Fitting a nanobody to a chemoreceptor zinc-binding domain

The surface this nanobody covers is mostly helical, with a glutamate sitting beside a stretch of leucine, isoleucine and smaller residues that runs into a short loop. It belongs to a chemoreceptor zinc-binding domain-containing protein from Alphaproteobacteria. All structures and binding outcomes here are computed, not measured.

Target sequence: MTSYSEMTEEIAAAQMKHLKWRGNLARAIAQGRSEISPEKAGCDRSCDFGKWFHGPSIPAELKSGEAWNAINAAHASFHKTAAEVLTLAIGGQPEEARALLTGTFCDKADGVLKALSLWKYEMKTKDQEQS

Starting nanobody: QVQLVESGGGLVQAGGSLRLSCAASGFTVSDYTMGWYRQAPGKQRELVAAILISDFKIYGDSVKGRFTISRGNAKNTVYLQMNSLSVEDTAVYYCARLLLGYGRGGGIFDAEYWGQGTQVTVSS

Predicted complex (target, then binder):
Amino acid sequence: MTSYSEMTEEIAAAQMKHLKWRGNLARAIAQGRSEISPEKAGCDRSCDFGKWFHGPSIPAELKSGEAWNAINAAHASFHKTAAEVLTLAIGGQPEEARALLTGTFCDKADGVLKALSLWKYEMKTKDQEQS
Amino acid sequence: QVQLVESGGGLVQAGGSLRLSCAASGFTVSDYTMGWYRQAPGKQRELVAAILISDFKIYGDSVKGRFTISRGNAKNTVYLQMNSLSVEDTAVYYCARLLLGYGRGGGIFDAEYWGQGTQVTVSS
């Protein structure tokens, strides 16, 4: 059972963690290697946020909502694009990896952060309505 | 079954434009890396353009700025818009479903499936 206040905290933590991905991928491109595999990076359900987001602490009613579905799609797209960056980076294609990172990946990352910000606002609103 | 069927080839004057289509069946084009290759007589098949699952696009150096790859997900089709054509663009053009990664030989992609090809002929 998760209160709206607790959900707001989880969303903020997820935003912080997702902000770090660009730097981590840039490092992987520079090194031509990564400790995380492209397959692992591409899995949106195995990261801490993904486990929580799909887990039982989120009410089923929210999982059928428009905001949850928008985050789900943006988050999956973010991870697929991260996997593509890593595949190019460890496959000896650093210029393509860098172009993907600074272009399309940044767009996907911004989409996740925006969707999470909107959802966080909704959770704060619902918390106030419960008085 | 996977099938890729190219269309839109033909004869065109230099400076002209053509749009190739690749109708896919047996899978959803937005779930895969897709690409266009071409083969001129006596030459090896070469990458023209690819579109990754993320919609990131990769082009061969000789076609950058002139060609655009896209997909129409409602029609399950991949397109190649070819502008400013020259006689050096004359080739059979092939659609392919690709795996992103490095294979033996150092290429960006391995081709899983090929279409039958469509001829493009550019006259001066």

Numbering runs sequentially along each chain, without an antibody scheme. In the starting model, the binder's CDR2 loop gathers around target Glu84: Leu52 rests against it, while the Ile53 backbone and the Ser54 backbone and side chain hydrogen-bond to it. Binder Phe56 lies on target Ala99 and Leu100.

In CDR3, the binder's own Leu100 meets target Glu84 and Thr87, Tyr102 covers target Ile90 and Gly91, and Ile108 touches target Gln93. Every mutation is in the binder, and each variant is built from and compared with the best design so far, the incumbent.

Do Ile53Gln, Tyr102Phe and Ile108Leu make binding tighter, looser or the same?

Prediction: Much looser. The mutations put a polar side chain where the backbone bonds to target Glu84, remove the hydroxyl from the ring over target Ile90, and reshape the residue touching target Gln93. No reliable pose emerges, so the loss cannot be traced to any one of them.

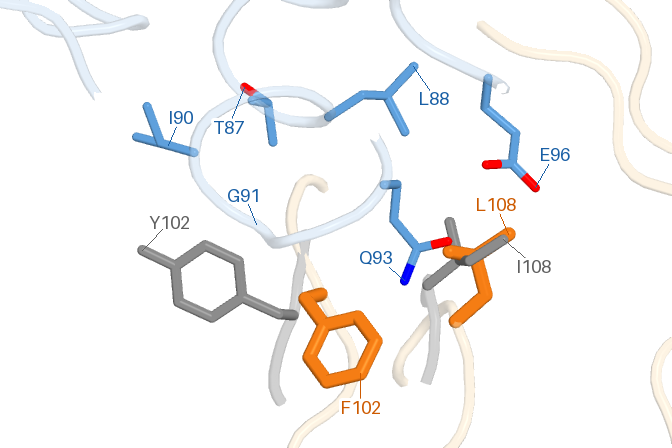
Ile108Leu and Tyr102Phe are laid onto the earlier pose near target Ile90, Gly91 and Gln93, with old side chains gray, new ones orange and target residues blue. Each close-up shows one of several predicted models, with close polar atoms joined by dashes; the text follows the consensus of the predictions, so the two can differ.

Would a variant with Ile53Asp, Phe56Tyr, Tyr102Arg and Gly106Asn outcompete the incumbent?

Prediction: No, it would plausibly lose badly. Its placement on the target is uncertain. Asp53 may repel target Glu84, and the more polar replacements for Phe56 and Tyr102 may be poorer partners for target Leu100 and Ile90.

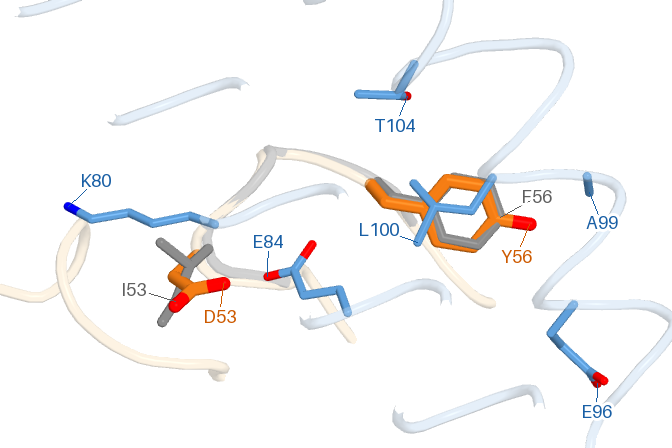
Ile53Asp and Phe56Tyr are overlaid on the earlier pose beside target Glu84, Ala99 and Leu100.

Is the combination of Ile53Leu, Ser54Met, Ile58Tyr and Ile108Pro deleterious to binding?

Prediction: Yes, severely. Methionine lacks the hydroxyl that Ser54 offers target Glu84, and proline could bend CDR3 where Ile108 meets target Gln93. Either might contribute, but there is no dependable pose to check.

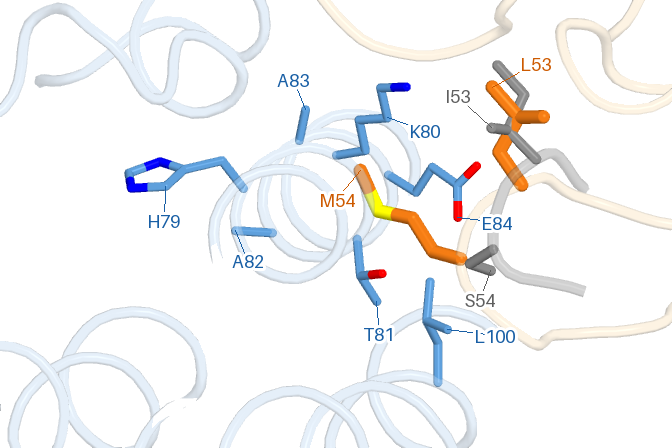
Ser54Met and Ile53Leu are set on the earlier pose near target Lys80, Thr81 and Glu84.

Is binding impaired by Ser54Phe, Leu100His and Ile108Pro?

Prediction: Yes, it is impaired. The binder finds no clear seat. Alongside the proline, a bulky ring replaces the serine bonded to target Glu84, and a polar ring replaces the leucine against target Thr87, so both loops may be disturbed.

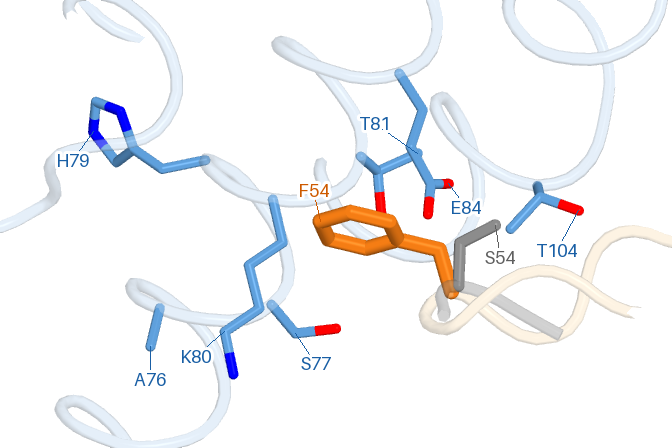
Ser54Phe is placed on the earlier pose by target Lys80, Thr81 and Glu84.

What is the verdict on Asp55Gly, Lys57Pro, Tyr102Trp and Gly107Val: tighter, looser or the same?

Prediction: Tighter. Where Gly107 has no lasting contact, valine nestles against target Leu88, Gly91 and Gln93 and forms a backbone-to-backbone hydrogen bond with that glycine. Trp102 keeps target Ile90 and trades Gly91 for Pro38, Glu39 and Thr87. Binder Ile108 lets go of target Gln93, and positions 55 and 57 make no steady contact before or after.

The new CDR3 packing is a likely source of the gain, though no mutation is tested alone. All four carry forward in the new incumbent.

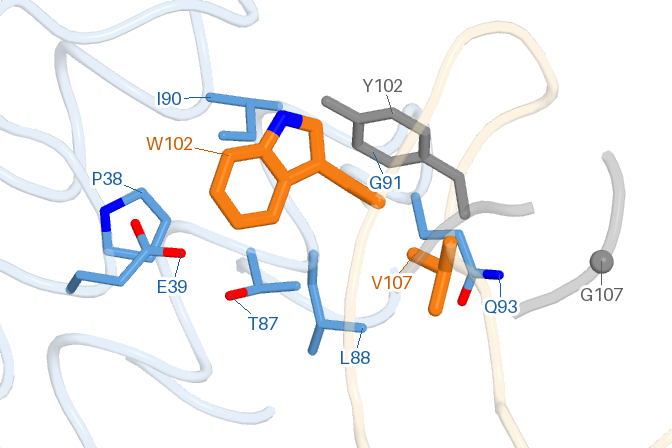
Tyr102Trp and Gly107Val appear with target Pro38, Glu39, Leu88, Gly91 and Gln93.

Would the Gly101Pro variant beat this incumbent to the target?

Prediction: No, it would probably fall far behind. Gly101 only grazes target Thr87, yet with proline the binder has no convincing pose. Glycine allows backbone angles that proline forbids, and CDR3 may need them to position the residues on either side.

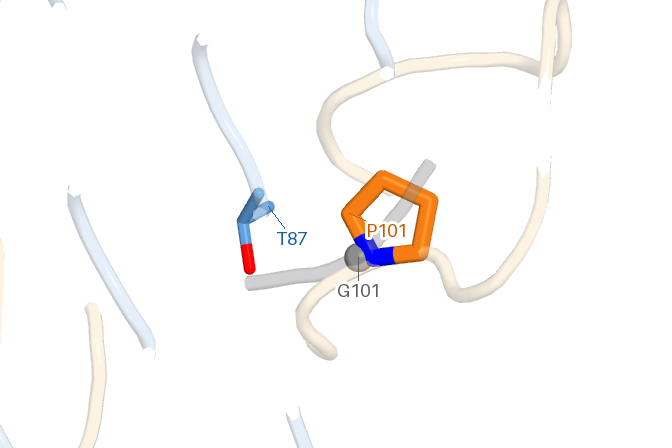
Gly101Pro is shown beside target Thr87.

Is Val107Gln deleterious to binding?

Prediction: Yes, strongly. Valine's compact, nonpolar side chain fits against target Leu88, Gly91 and Gln93. Glutamine is longer and polar, so it probably cannot reproduce that fit, and the variant cannot be placed reliably.

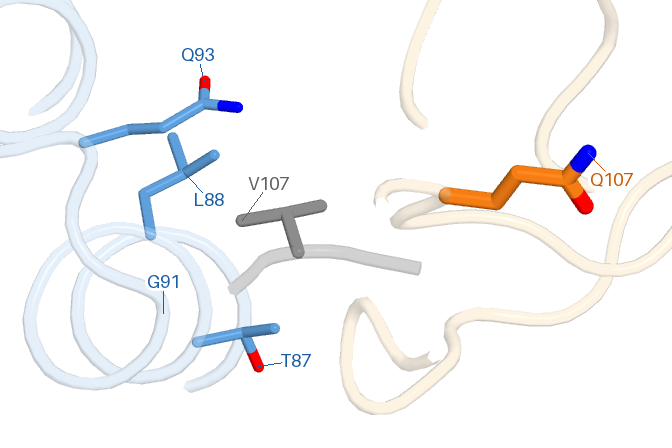
Val107Gln is superimposed on the earlier pose among target Leu88, Gly91 and Gln93.

Does Gly106Arg impair binding?

Prediction: Not at all; it enhances it. Arginine merely brushes target Gly91, as glycine does, so its own contacts do not explain the gain. Elsewhere, binder Phe56 picks up target Leu88 and binder Leu100 settles against target Glu84, suggesting an indirect effect on how the loops sit. Arg106 joins the incumbent.

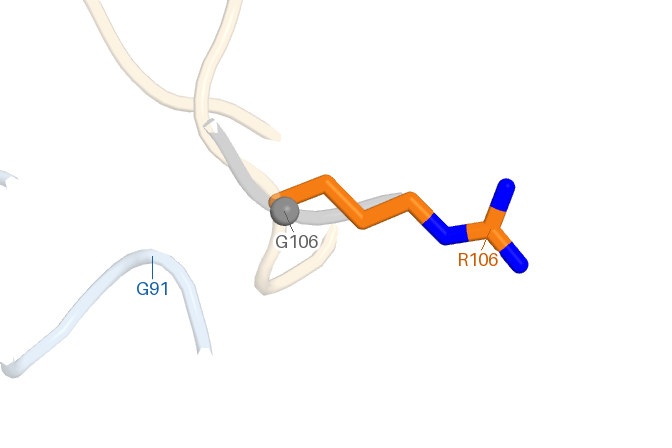
Gly106Arg is shown next to target Gly91.

With Leu100Met, Gly101Leu and Trp102Tyr, is binding tighter, looser or the same?

Prediction: About the same. Met100 keeps target Thr87 and exchanges Glu84 for Leu88, which binder Phe56 releases. Tyr102 holds target Pro38 and Ile90 but gives up Glu39 and Thr87. Leu101 skims target Thr87 as glycine does, so glycine is replaceable in this company. The incumbent stays.

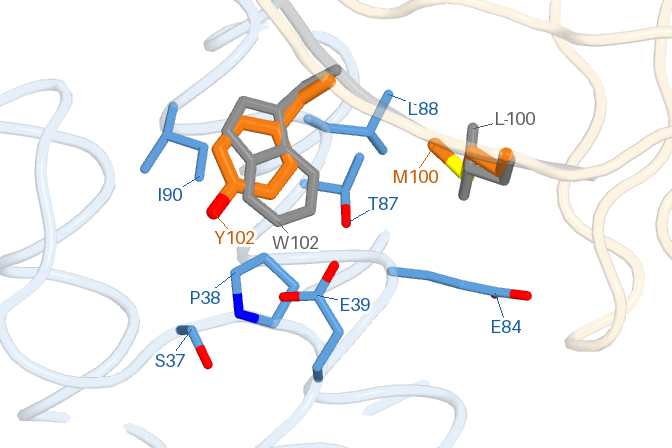
Trp102Tyr and Leu100Met are drawn with target Pro38, Thr87, Leu88 and Ile90.

Would Phe56His, Gly101Tyr, Trp102Tyr and Arg104Gly together outcompete the incumbent?

Prediction: No, they would plausibly lose by a wide margin. No trustworthy pose remains. Histidine may be too polar for Phe56's place among target Leu88, Glu96, Ala99 and Leu100, and tyrosine at 101 could distort CDR3. Arg104 has no regular target contact to lose.

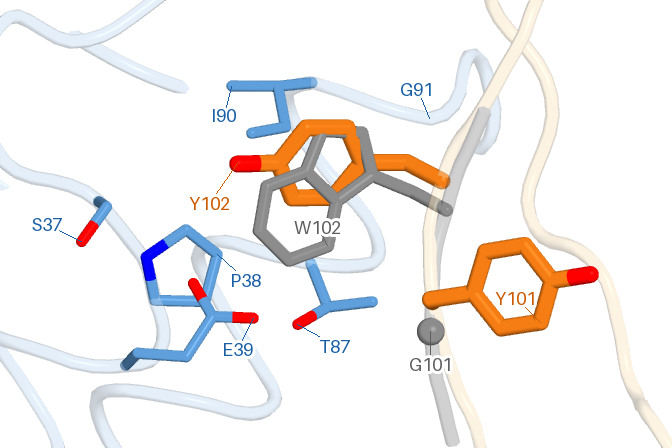
Trp102Tyr and Gly101Tyr are seen near target Pro38, Thr87 and Ile90.

Are Leu52Phe, Phe56Leu, Leu100Val and Gly101Arg deleterious as a set?

Prediction: Yes, very. They add bulk beside target Glu84, shrink the side chains lying on target Ala99 and Thr87, and put a long, charged residue at 101. With the binding mode unresolved, the blame cannot be divided.

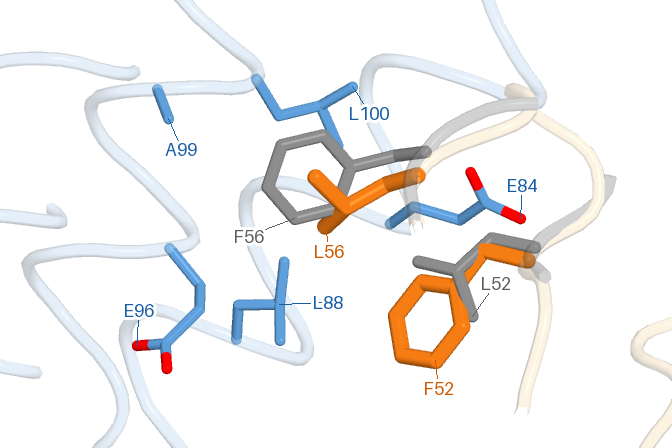
Phe56Leu and Leu52Phe appear alongside target Glu84, Leu88, Ala99 and Leu100.

Is binding impaired by Leu100Met, Val107Ala and Asp110Glu?

Prediction: Yes, it weakens. Ala107 loses valine's packing against target Leu88, Gly91 and Gln93, along with the backbone hydrogen bond. Binder Phe56 also leaves target Leu88, and Trp102 leaves target Thr87. Met100 keeps leucine's partners and position 110 stays off the interface, making alanine the leading suspect: it may be too small to anchor the loop.

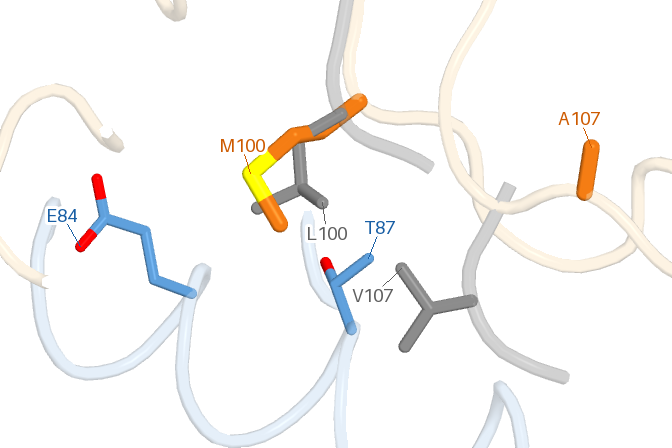
Val107Ala and Leu100Met are shown with target Glu84 and Thr87, the old binder laid onto the new pose.

What is the verdict on Gly101Tyr alone: tighter, looser or the same?

Prediction: Far looser. The ring makes no more than glycine's glancing contact with target Thr87, while binder Leu100 loses target Glu84 and Trp102 loses target Thr87. Tyrosine seems to displace its neighbors. Since leucine is tolerated here when those neighbors also change, shape and context probably matter as well as size.

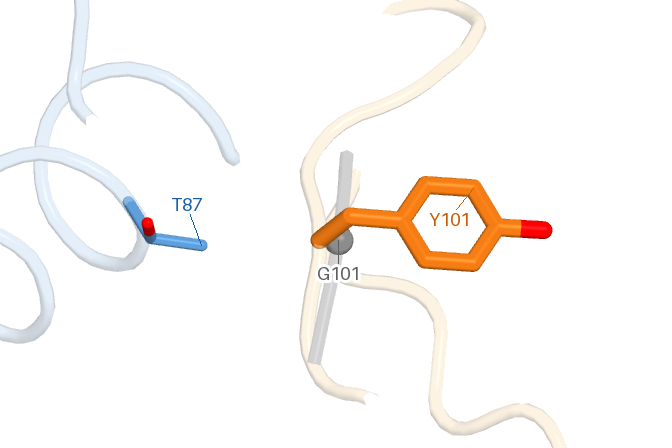
Gly101Tyr is drawn beside target Thr87.

Would a variant carrying Leu100Phe, Trp102Tyr and Asp110Thr outcompete the incumbent?

Prediction: Yes, plausibly it would. Phe100 retains target Glu84 and Thr87 and extends to Leu88, a good nonpolar partner for its broad ring. Tyr102 gives up target Glu39 but keeps Pro38, Thr87 and Ile90. Thr110, like the aspartate, makes no steady contact. The wider reach at 100 may explain the gain, although it is not isolated. This variant becomes the incumbent.

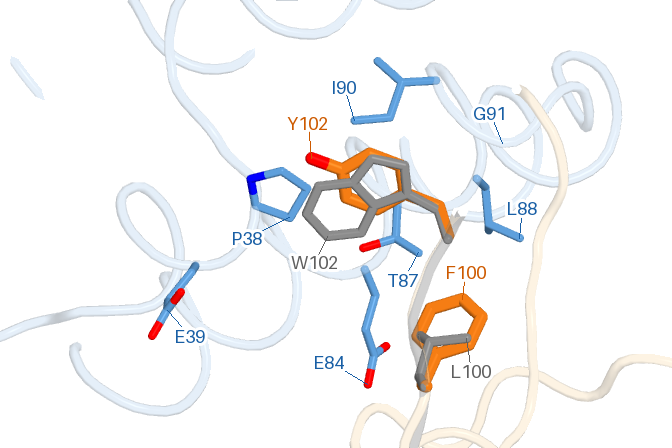
Trp102Tyr and Leu100Phe appear with target Pro38, Glu84, Thr87, Leu88 and Ile90.

Is it deleterious to combine Ser54Tyr, Phe100His and Tyr102Phe?

Prediction: Yes, highly deleterious. Ser54 fits against target Thr81 while bonding to Glu84, a space tyrosine probably overfills. Histidine also brings polarity to the contact with target Leu88, and position 102 loses its hydroxyl. The model offers no firm pose to separate these effects.

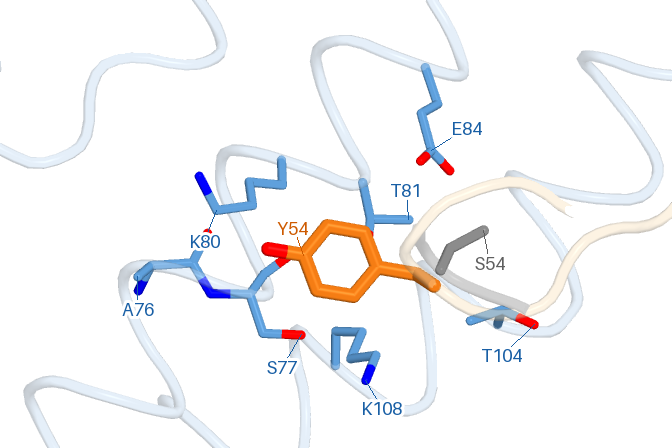
Ser54Tyr is overlaid on the earlier pose near target Lys80, Thr81 and Glu84.

Do Leu52Phe, Ile58Met and Phe100Val impair binding?

Prediction: Yes, they do. CDR2 gains contacts, with Phe52 adding target Leu88 and Met58 settling on target Leu88 and Gln93. But Val100 keeps only a faint touch on target Thr87, while Tyr102 loses that threonine and Val107 loses target Gln93. The extra CDR2 packing apparently cannot repay a loosened CDR3.

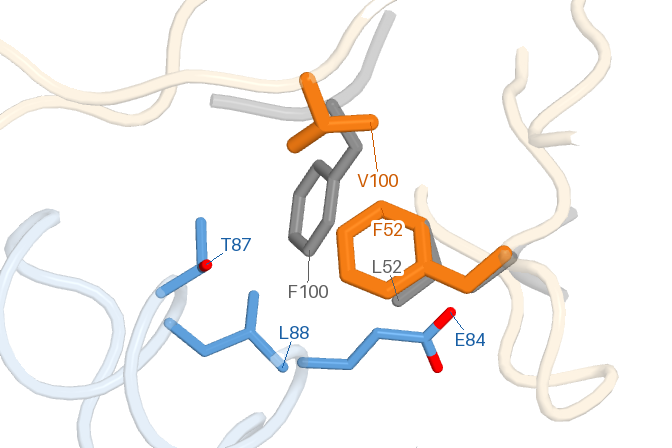
Phe100Val and Leu52Phe are shown with target Glu84, Thr87 and Leu88.

The best design overall is the one that adds Leu100Phe, Trp102Tyr and Asp110Thr. Relative to the start, it carries Asp55Gly, Lys57Pro, Leu100Phe, Gly106Arg, Gly107Val and Asp110Thr, with position 102 back at tyrosine. It is predicted to bind far better than the start, through a confidently modelled interface.

Final nanobody: QVQLVESGGGLVQAGGSLRLSCAASGFTVSDYTMGWYRQAPGKQRELVAAILISGFPIYGDSVKGRFTISRGNAKNTVYLQMNSLSVEDTAVYYCARLLFGYGRGRVIFTAEYWGQGTQVTVSS

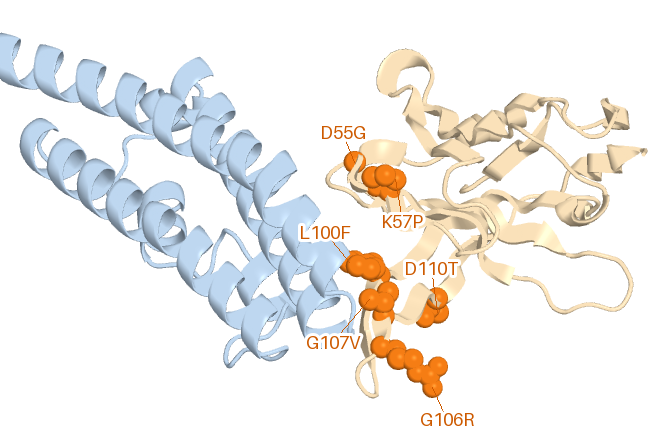
The whole final complex shows the target in pale blue and the binder in pale orange, with side chains that differ from the start as orange spheres.

The predictions favor a binder that hydrogen-bonds to target Glu84 and covers the nonpolar surface beside it. In CDR2, that means Leu52, the Ile53 backbone and a small hydroxyl-bearing Ser54 around the glutamate, with Phe56 across target Glu96, Ala99 and Leu100. Framework Lys64 adds a salt bridge to target Glu96.

In CDR3, they favor a large hydrophobic residue at 100 over target Thr87 and Leu88, tyrosine or tryptophan at 102 against target Pro38 and Ile90, and valine at 107. The backbones of binder Gly105 and Val107 bond to target Gly92 and Gly91, respectively, and arginine is preferred to glycine at 106.

The clearest things to avoid are proline or tyrosine at binder position 101 and glutamine at 107, each predicted to be very costly alone. Bulky residues at 54, replacements for Phe56, histidine or valine at 100 and alanine at 107 also look unfavorable, though that evidence comes only from combined mutations.